A tyrosine lies at the heart of this binding site on vesicle-associated membrane protein 725, from flowering plants (Mesangiospermae). It belongs to a strand whose backbone is open to pairing, with a helix alongside.

Target sequence: MGQQSLIYAFVAHGTVILAEYTEFTDNFTTIASQCLMKLPASNNKFTYNCDGHTFNYLVKDGFTYCVVAVESVGQQIPIAFMDRVKEDFTKRYGGRKAAIAAANSLNREFRS

Starting minibinder, 90 residues: MKKYRVNIYVAEVEDKFDIPELTGKPIGPFIVTEEELEEMKAKLKKISLVTIPVIPENPDAIGAVFNFGFTYKKDGKYINITLESILIEQ

The two are predicted to dock like this:
Amino acid sequence: MGQQSLIYAFVAHGTVILAEYTEFTDNFTTIASQCLMKLPASNNKFTYNCDGHTFNYLVKDGFTYCVVAVESVGQQIPIAFMDRVKEDFTKRYGGRKAAIAAANSLNREFRS
Amino acid sequence: MKKYRVNIYVAEVEDKFDIPELTGKPIGPFIVTEEELEEMKAKLKKISLVTIPVIPENPDAIGAVFNFGFTYKKDGKYINITLESILIEQ
């Protein structure tokens, strides 16, 4: 019995997706990106319940961790996965590399 | 038994995924128990296309603010109802 109830996940800095993992579906990717752009910057957990799915976001210190899951999975599994992804991402990248990449992208946009 | 101070904000939004700022005069405040808050949430969920609970970083602290958003469509427009719920008693 696998973890097949998680459909899509990503890590972002601001509105820039840095890494994503999915059994791909264009509709869920598009909705998750649209919702990412709507989130306030404050350190909160946001959950959109829509069309039998949850789009779960953990915002912490400028990074956003997203998991999309079937609603019947409940809240505990998506939350645990977001916490796990946050831990793994922080250990692997230390946050500095991702923040530098995002800053470079924003800097280029301001100059253009 | 947890108790919350709830203020109800109503806003028109352009996108069903919008999270509006809570402005204007709310309906309330209402002092409710956790069970009464869950009943309010359940009733609003029944009419909603999208629900948007926003959970604060320290959810067990007195003064923690929970924003439970509910967006539905009426007459071609999206209406958001947000229950700004402040934990006032454990």

Initially, binder residues 50 to 55 run along the target strand that carries this tyrosine, Tyr48, while a binder loop spanning Asp15 to Ile19 meets both strand and helix. All structures and binding effects described here are computed, and none has been measured. Each step mutates the running best, and only improvements are carried forward.

## Step 1: Loop and strand

D18Q/V54N is strongly disfavored by the calculation. The binder's Asp18 forms a salt bridge with target Lys38, and its Val54 rests against target Asn44 and Phe46. The mutant cannot be placed reliably; losing the charge, the nonpolar contact or both may be responsible.

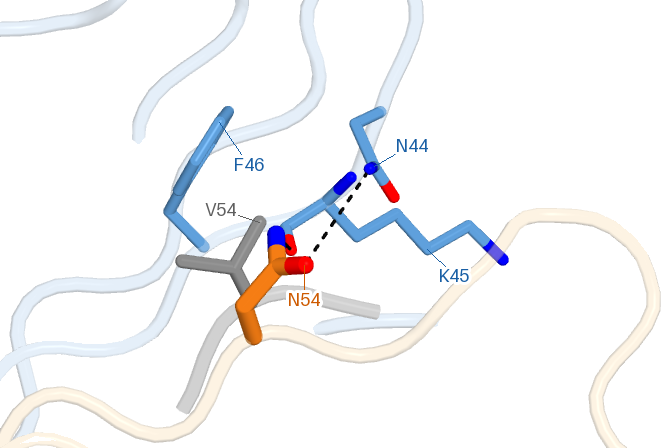
V54N beside target Asn44, Lys45 and Phe46, with the old side chain gray, the new one orange and target residues blue. In every panel, a dashed line is a polar contact in that particular model; the discussion ignores those that don't recur across predictions.

## Step 2: Position 57

E57N underperforms badly in silico. This loop glutamate pairs with target Lys60, whereas asparagine is shorter and neutral. No dependable complex emerges, suggesting that the salt bridge helps secure the binder.

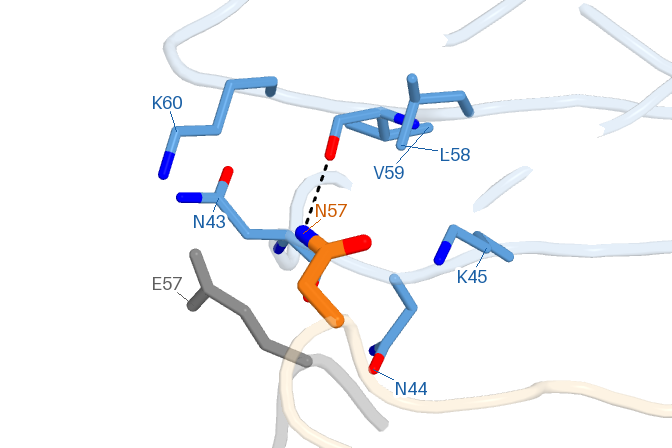
E57N among target residues including Asn43, Asn44 and Lys60.

## Step 3: Position 69

G69L outperforms the start in silico and becomes the running best. Neither residue at this strand position keeps contact with the target, although binder Phe17 gains a contact with target Lys38. Leucine may steady the binder's sheet better than flexible glycine does.

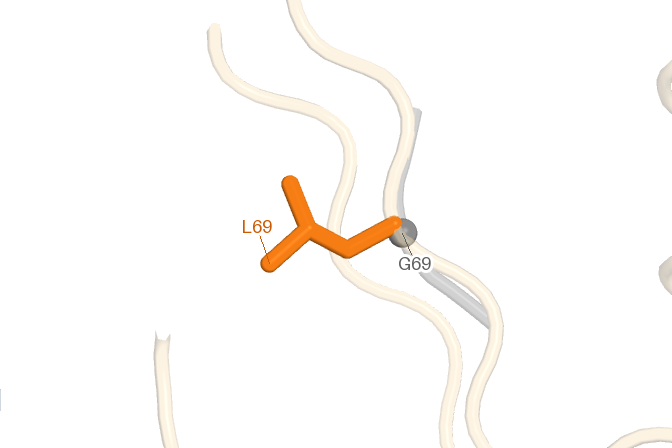
G69L, with no target residue near enough to show.

## Step 4: Position 55

I55L makes essentially no difference to the calculation, so isoleucine stays. Both residues pair with the backbone of target Lys45, an interaction that needs no particular side chain. Leucine's added backbone hydrogen bond to target Asn44 brings no evident benefit.

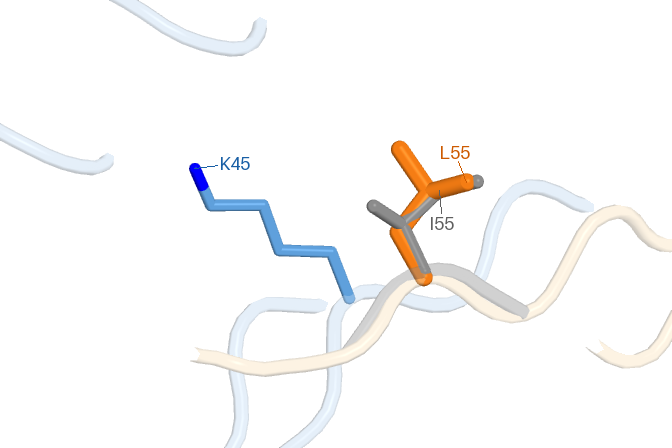
I55L next to target Lys45.

## Step 5: Positions 49 and 51

The calculation heavily disfavors L49T/T51I. Binder position 49 still only grazes the target. Ile51 preserves backbone pairing with target Asn49 but lacks threonine's hydroxyl for the side-chain hydrogen bond. Binder Val50 also loses target Cys50, while binder Ile19 gains target Leu39. The strand may sit less well, though neither mutation can be singled out.

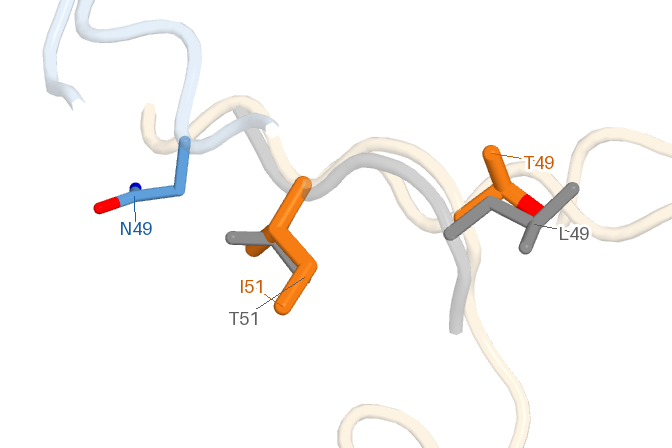
L49T/T51I near target Asn49.

## Step 6: Positions 17 and 56

F17L/P56H greatly underperforms in silico, leaving the binding geometry uncertain. In the running best, the loop's Phe17 nestles among target Ile31, Cys35, Lys38, Tyr48 and Cys50, whereas binder Pro56 just brushes target Asn44. Leucine may underfill this pocket between helix and strand, but losing proline's rigidity could also matter.

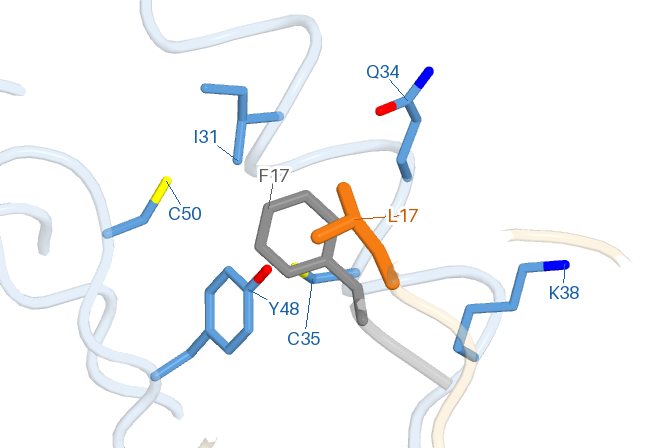
F17L amid target Ile31, Gln34, Cys35, Lys38, Tyr48 and Cys50.

## Step 7: The loop aspartates

D15E/D18T is sharply disfavored by the calculation, which finds no trustworthy placement. Binder Asp15 lies against target Lys38, and binder Asp18 pairs with that lysine's charge. Lengthening one acid and removing the other plausibly spoils this arrangement.

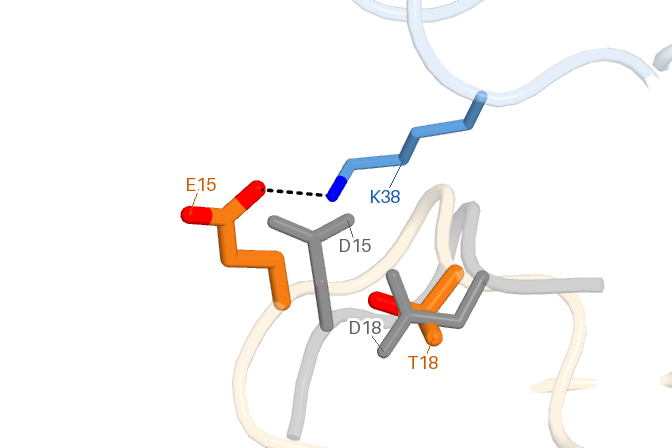
D15E/D18T beside target Lys38.

## Step 8: Positions 17 and 19

In silico, F17L/I19F underperforms by a wide margin. The binder loses its aromatic ring from the pocket and gains one where Ile19 meets target Pro40, Phe46 and Tyr48. No reliable complex results, which suggests that shape matters here as well as hydrophobicity.

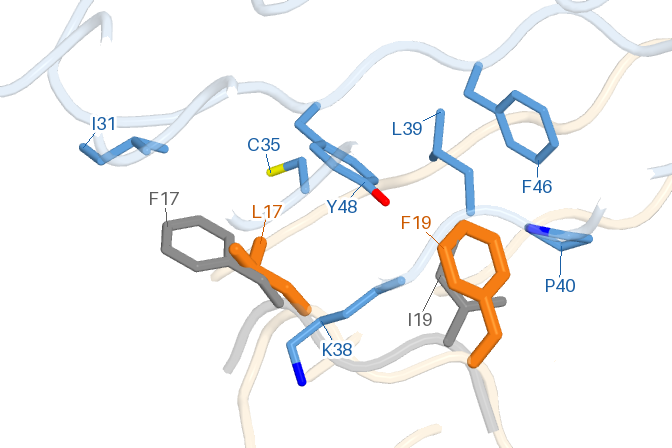
F17L/I19F with target residues including Cys35, Pro40, Phe46 and Tyr48.

## Step 9: Glutamine at 57

E57Q is disfavored by the calculation. Glutamine retains glutamate's length, yet the salt bridge gives way to glancing contacts with target Asn43, Asn44 and Lys60. Together with E57N, this points to a need for negative charge.

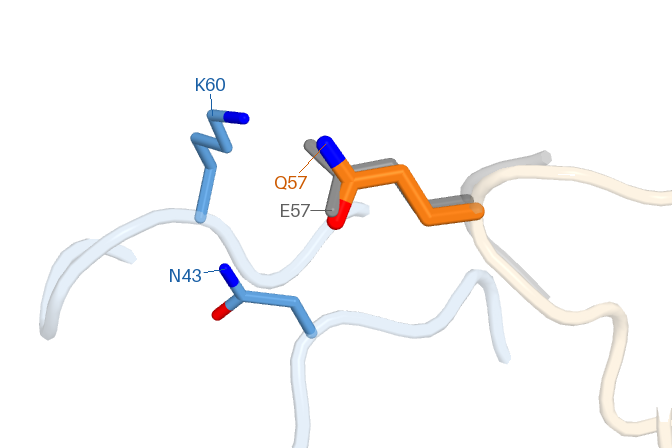
E57Q near target Asn43 and Lys60.

## Step 10: Position 53

P53S is favored by the calculation and is kept. Serine maintains backbone pairing with target Thr47, although proline's packing there disappears, as does the side-chain hydrogen bond from binder Thr51 to target Asn49. These losses do not explain the gain; perhaps the strand adopts a better shape without proline's ring.

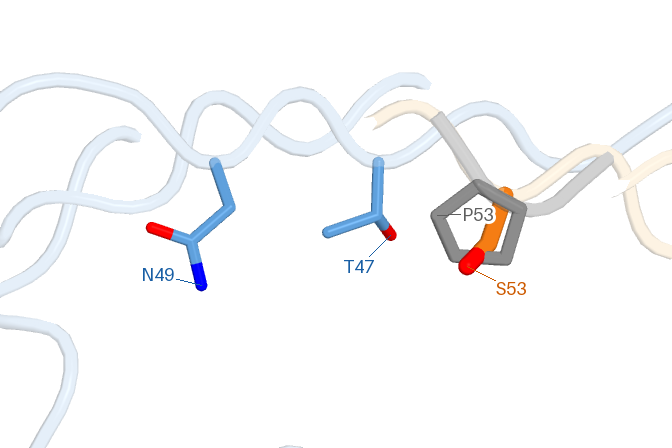
P53S beside target Thr47 and Asn49.

## Step 11: Positions 49 and 50

L49N/V50H severely underperforms in silico. Binder position 49 loses its faint contacts. His50 still touches target Cys50, but binder Phe17 no longer does, so the larger, more polar histidine may disturb the pocket.

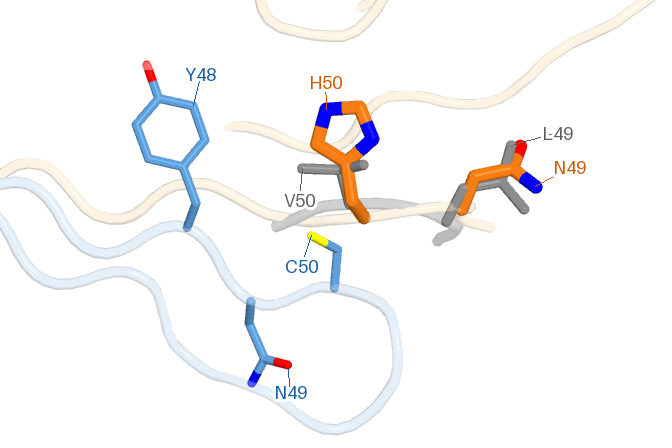
L49N/V50H near target Tyr48, Asn49 and Cys50.

## Step 12: Positions 17 and 57

The calculation strongly disfavors F17Q/E57R and cannot settle on a bound arrangement. A polar amide replaces the binder's pocket-filling ring, and a positive charge replaces the acid facing target Lys60. Either could be costly.

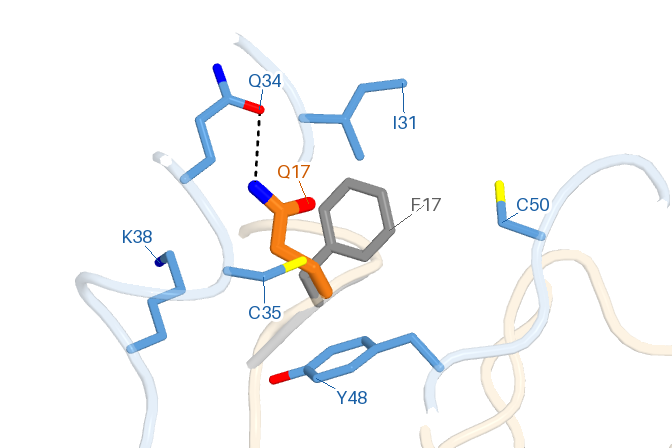
F17Q among target residues including Ile31, Cys35 and Tyr48.

## Step 13: Positions 8 and 27

I8T/I27E outperforms the running best in silico, and both mutations are retained. Polar residues replace isoleucines in a binder strand and loop, with no lasting target contact before or after. The interface contacts offer no explanation.

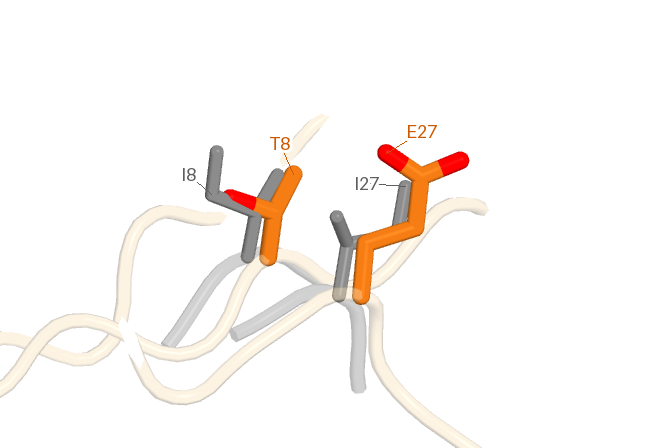
I8T/I27E, with no target residue close enough to draw.

## Step 14: The binder's helix

K45L leaves the computed outcome about level and is not adopted. It removes the salt bridge from binder Lys45 to target Glu71, which therefore seems dispensable.

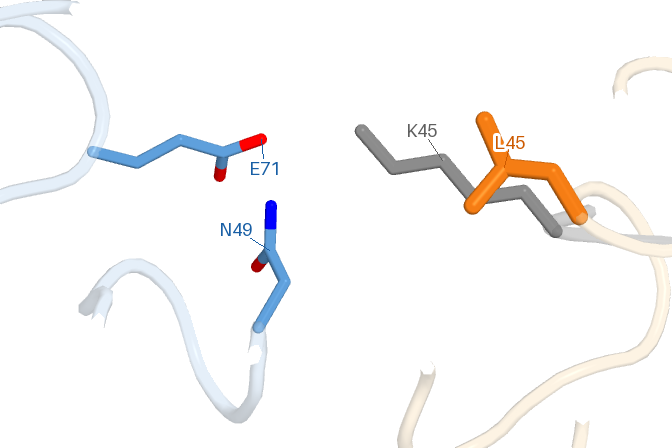
Binder mutation K45L near target Asn49 and Glu71.

## Step 15: Positions 50 and 53

V50M/S53Y is heavily disfavored by the calculation. Binder Tyr53 keeps the backbone bond to target Thr47, and Met50 reaches target Tyr48 as well as Cys50. Meanwhile, binder Phe17 trades target Cys50 for Gln34. As with histidine, bulk at position 50 may displace the ring, although neither step isolates that effect.

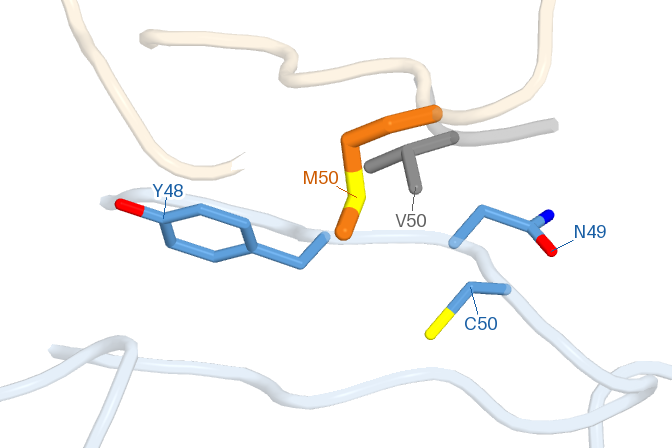
V50M beside target Tyr48, Asn49 and Cys50.

## Step 16: Lysine at 17

F17K underperforms drastically in silico, with no credible placement on the target. This single mutation isolates the importance of binder Phe17. Its largely nonpolar pocket is probably a poor home for a flexible, charged side chain.

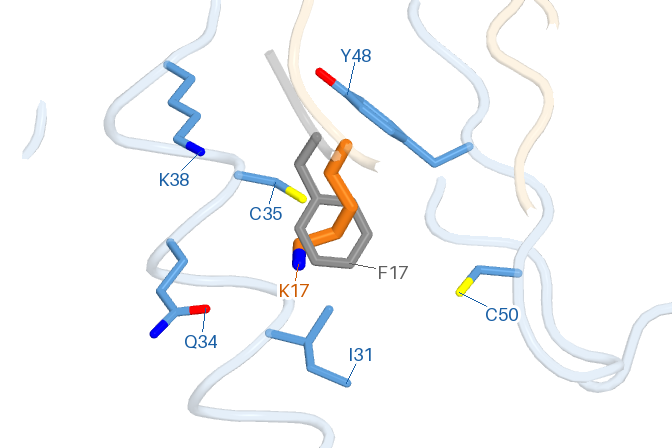
F17K with target residues including Ile31, Cys35, Lys38 and Tyr48.

## Step 17: Positions 17 and 49

F17R/L49F is strongly disfavored by the calculation. Binder Arg17 hydrogen-bonds to target Gln34 and touches Cys35 and Tyr48, but gives up target Ile31, Lys38 and Cys50. Binder position 49 remains marginal. The new polar bond apparently cannot make up for the lost packing.

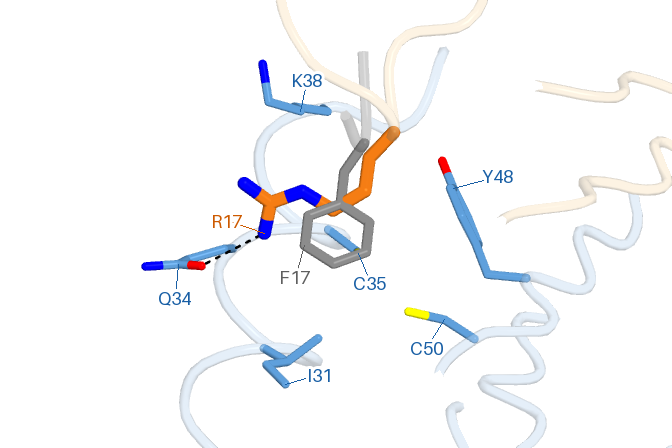
F17R with target residues including Gln34, Cys35 and Tyr48.

## Step 18: Positions 49 and 53

In silico, L49Y/S53P greatly underperforms. Proline restores packing against target Thr47, and binder Thr51 regains hydrogen bonding to target Asn49, while binder Tyr49 only skims the surface. The result agrees with step 10 that added contacts need not help, though the tyrosine may share the blame.

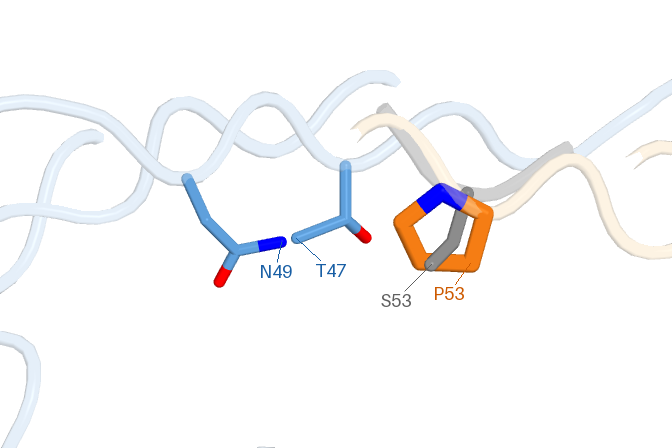
S53P near target Thr47 and Asn49.

## Step 19: Positions 23 and 71

The calculation favors T23I/T71V, and both are kept. Neither the loop position, 23, nor the strand position, 71, holds a target contact before or after. Elsewhere, binder Asp15 gains a salt bridge to target Lys38, while binder Phe17 leaves that lysine and recovers a backbone hydrogen bond to target Tyr48. Better internal packing may be repositioning the loop.

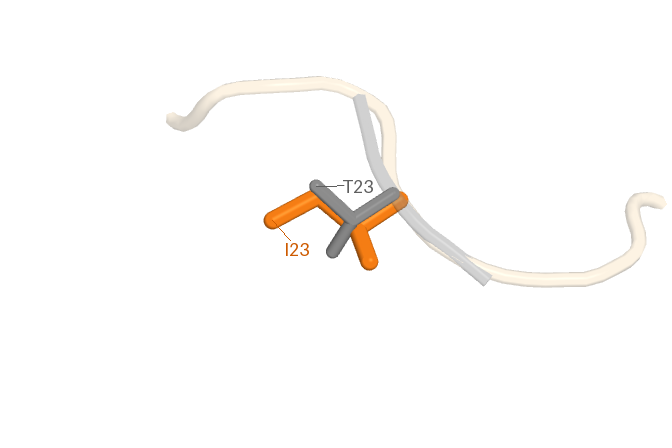
T23I, with no target residue within drawing range.

## What the target wants

The overall best design carries I8T/T23I/I27E/P53S/G69L/T71V. It far outperforms the start in silico, and its interface is predicted with confidence.

Final sequence: MKKYRVNTYVAEVEDKFDIPELIGKPEGPFIVTEEELEEMKAKLKKISLVTISVIPENPDAIGAVFNFLFVYKKDGKYINITLESILIEQ

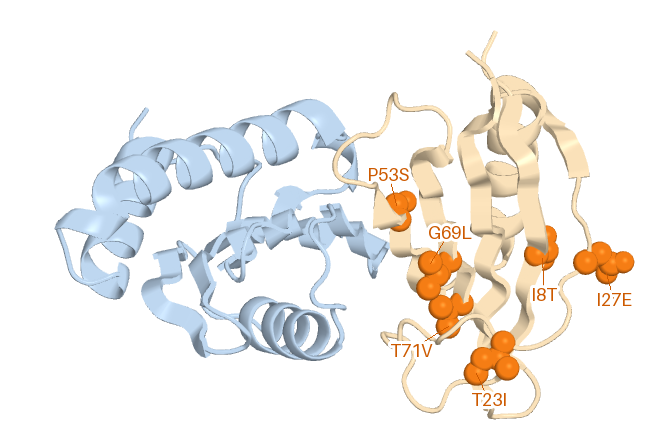
The final complex, with the target pale blue, the binder pale orange and side chains that differ from the start as orange spheres.

The predictions favor a binder strand whose residues 51, 53 and 55 pair with the backbone of target Asn49, Thr47 and Lys45, with serine preferred to proline at 53. Alternating with these, the binder's compact, nonpolar Val50, Ile52 and Val54 cover target Cys50, Tyr48 and Phe46.

In the binder's loops, they favor the aromatic Phe17 between the target's helix and strand, and the aliphatic Ile19 against target Pro40 and Phe46. Acidic side chains are preferred opposite two target lysines: Asp15 and Asp18 for Lys38, and Glu57 for Lys60.

The predictions argue against positive charge at binder position 17, a neutral amide at 57 and, on evidence from paired mutations only, extra bulk at 50 or loss of the acid at 18. Five of the six retained mutations make no steady target contact, so the favored approach is to preserve these interface side chains and refine the scaffold behind them.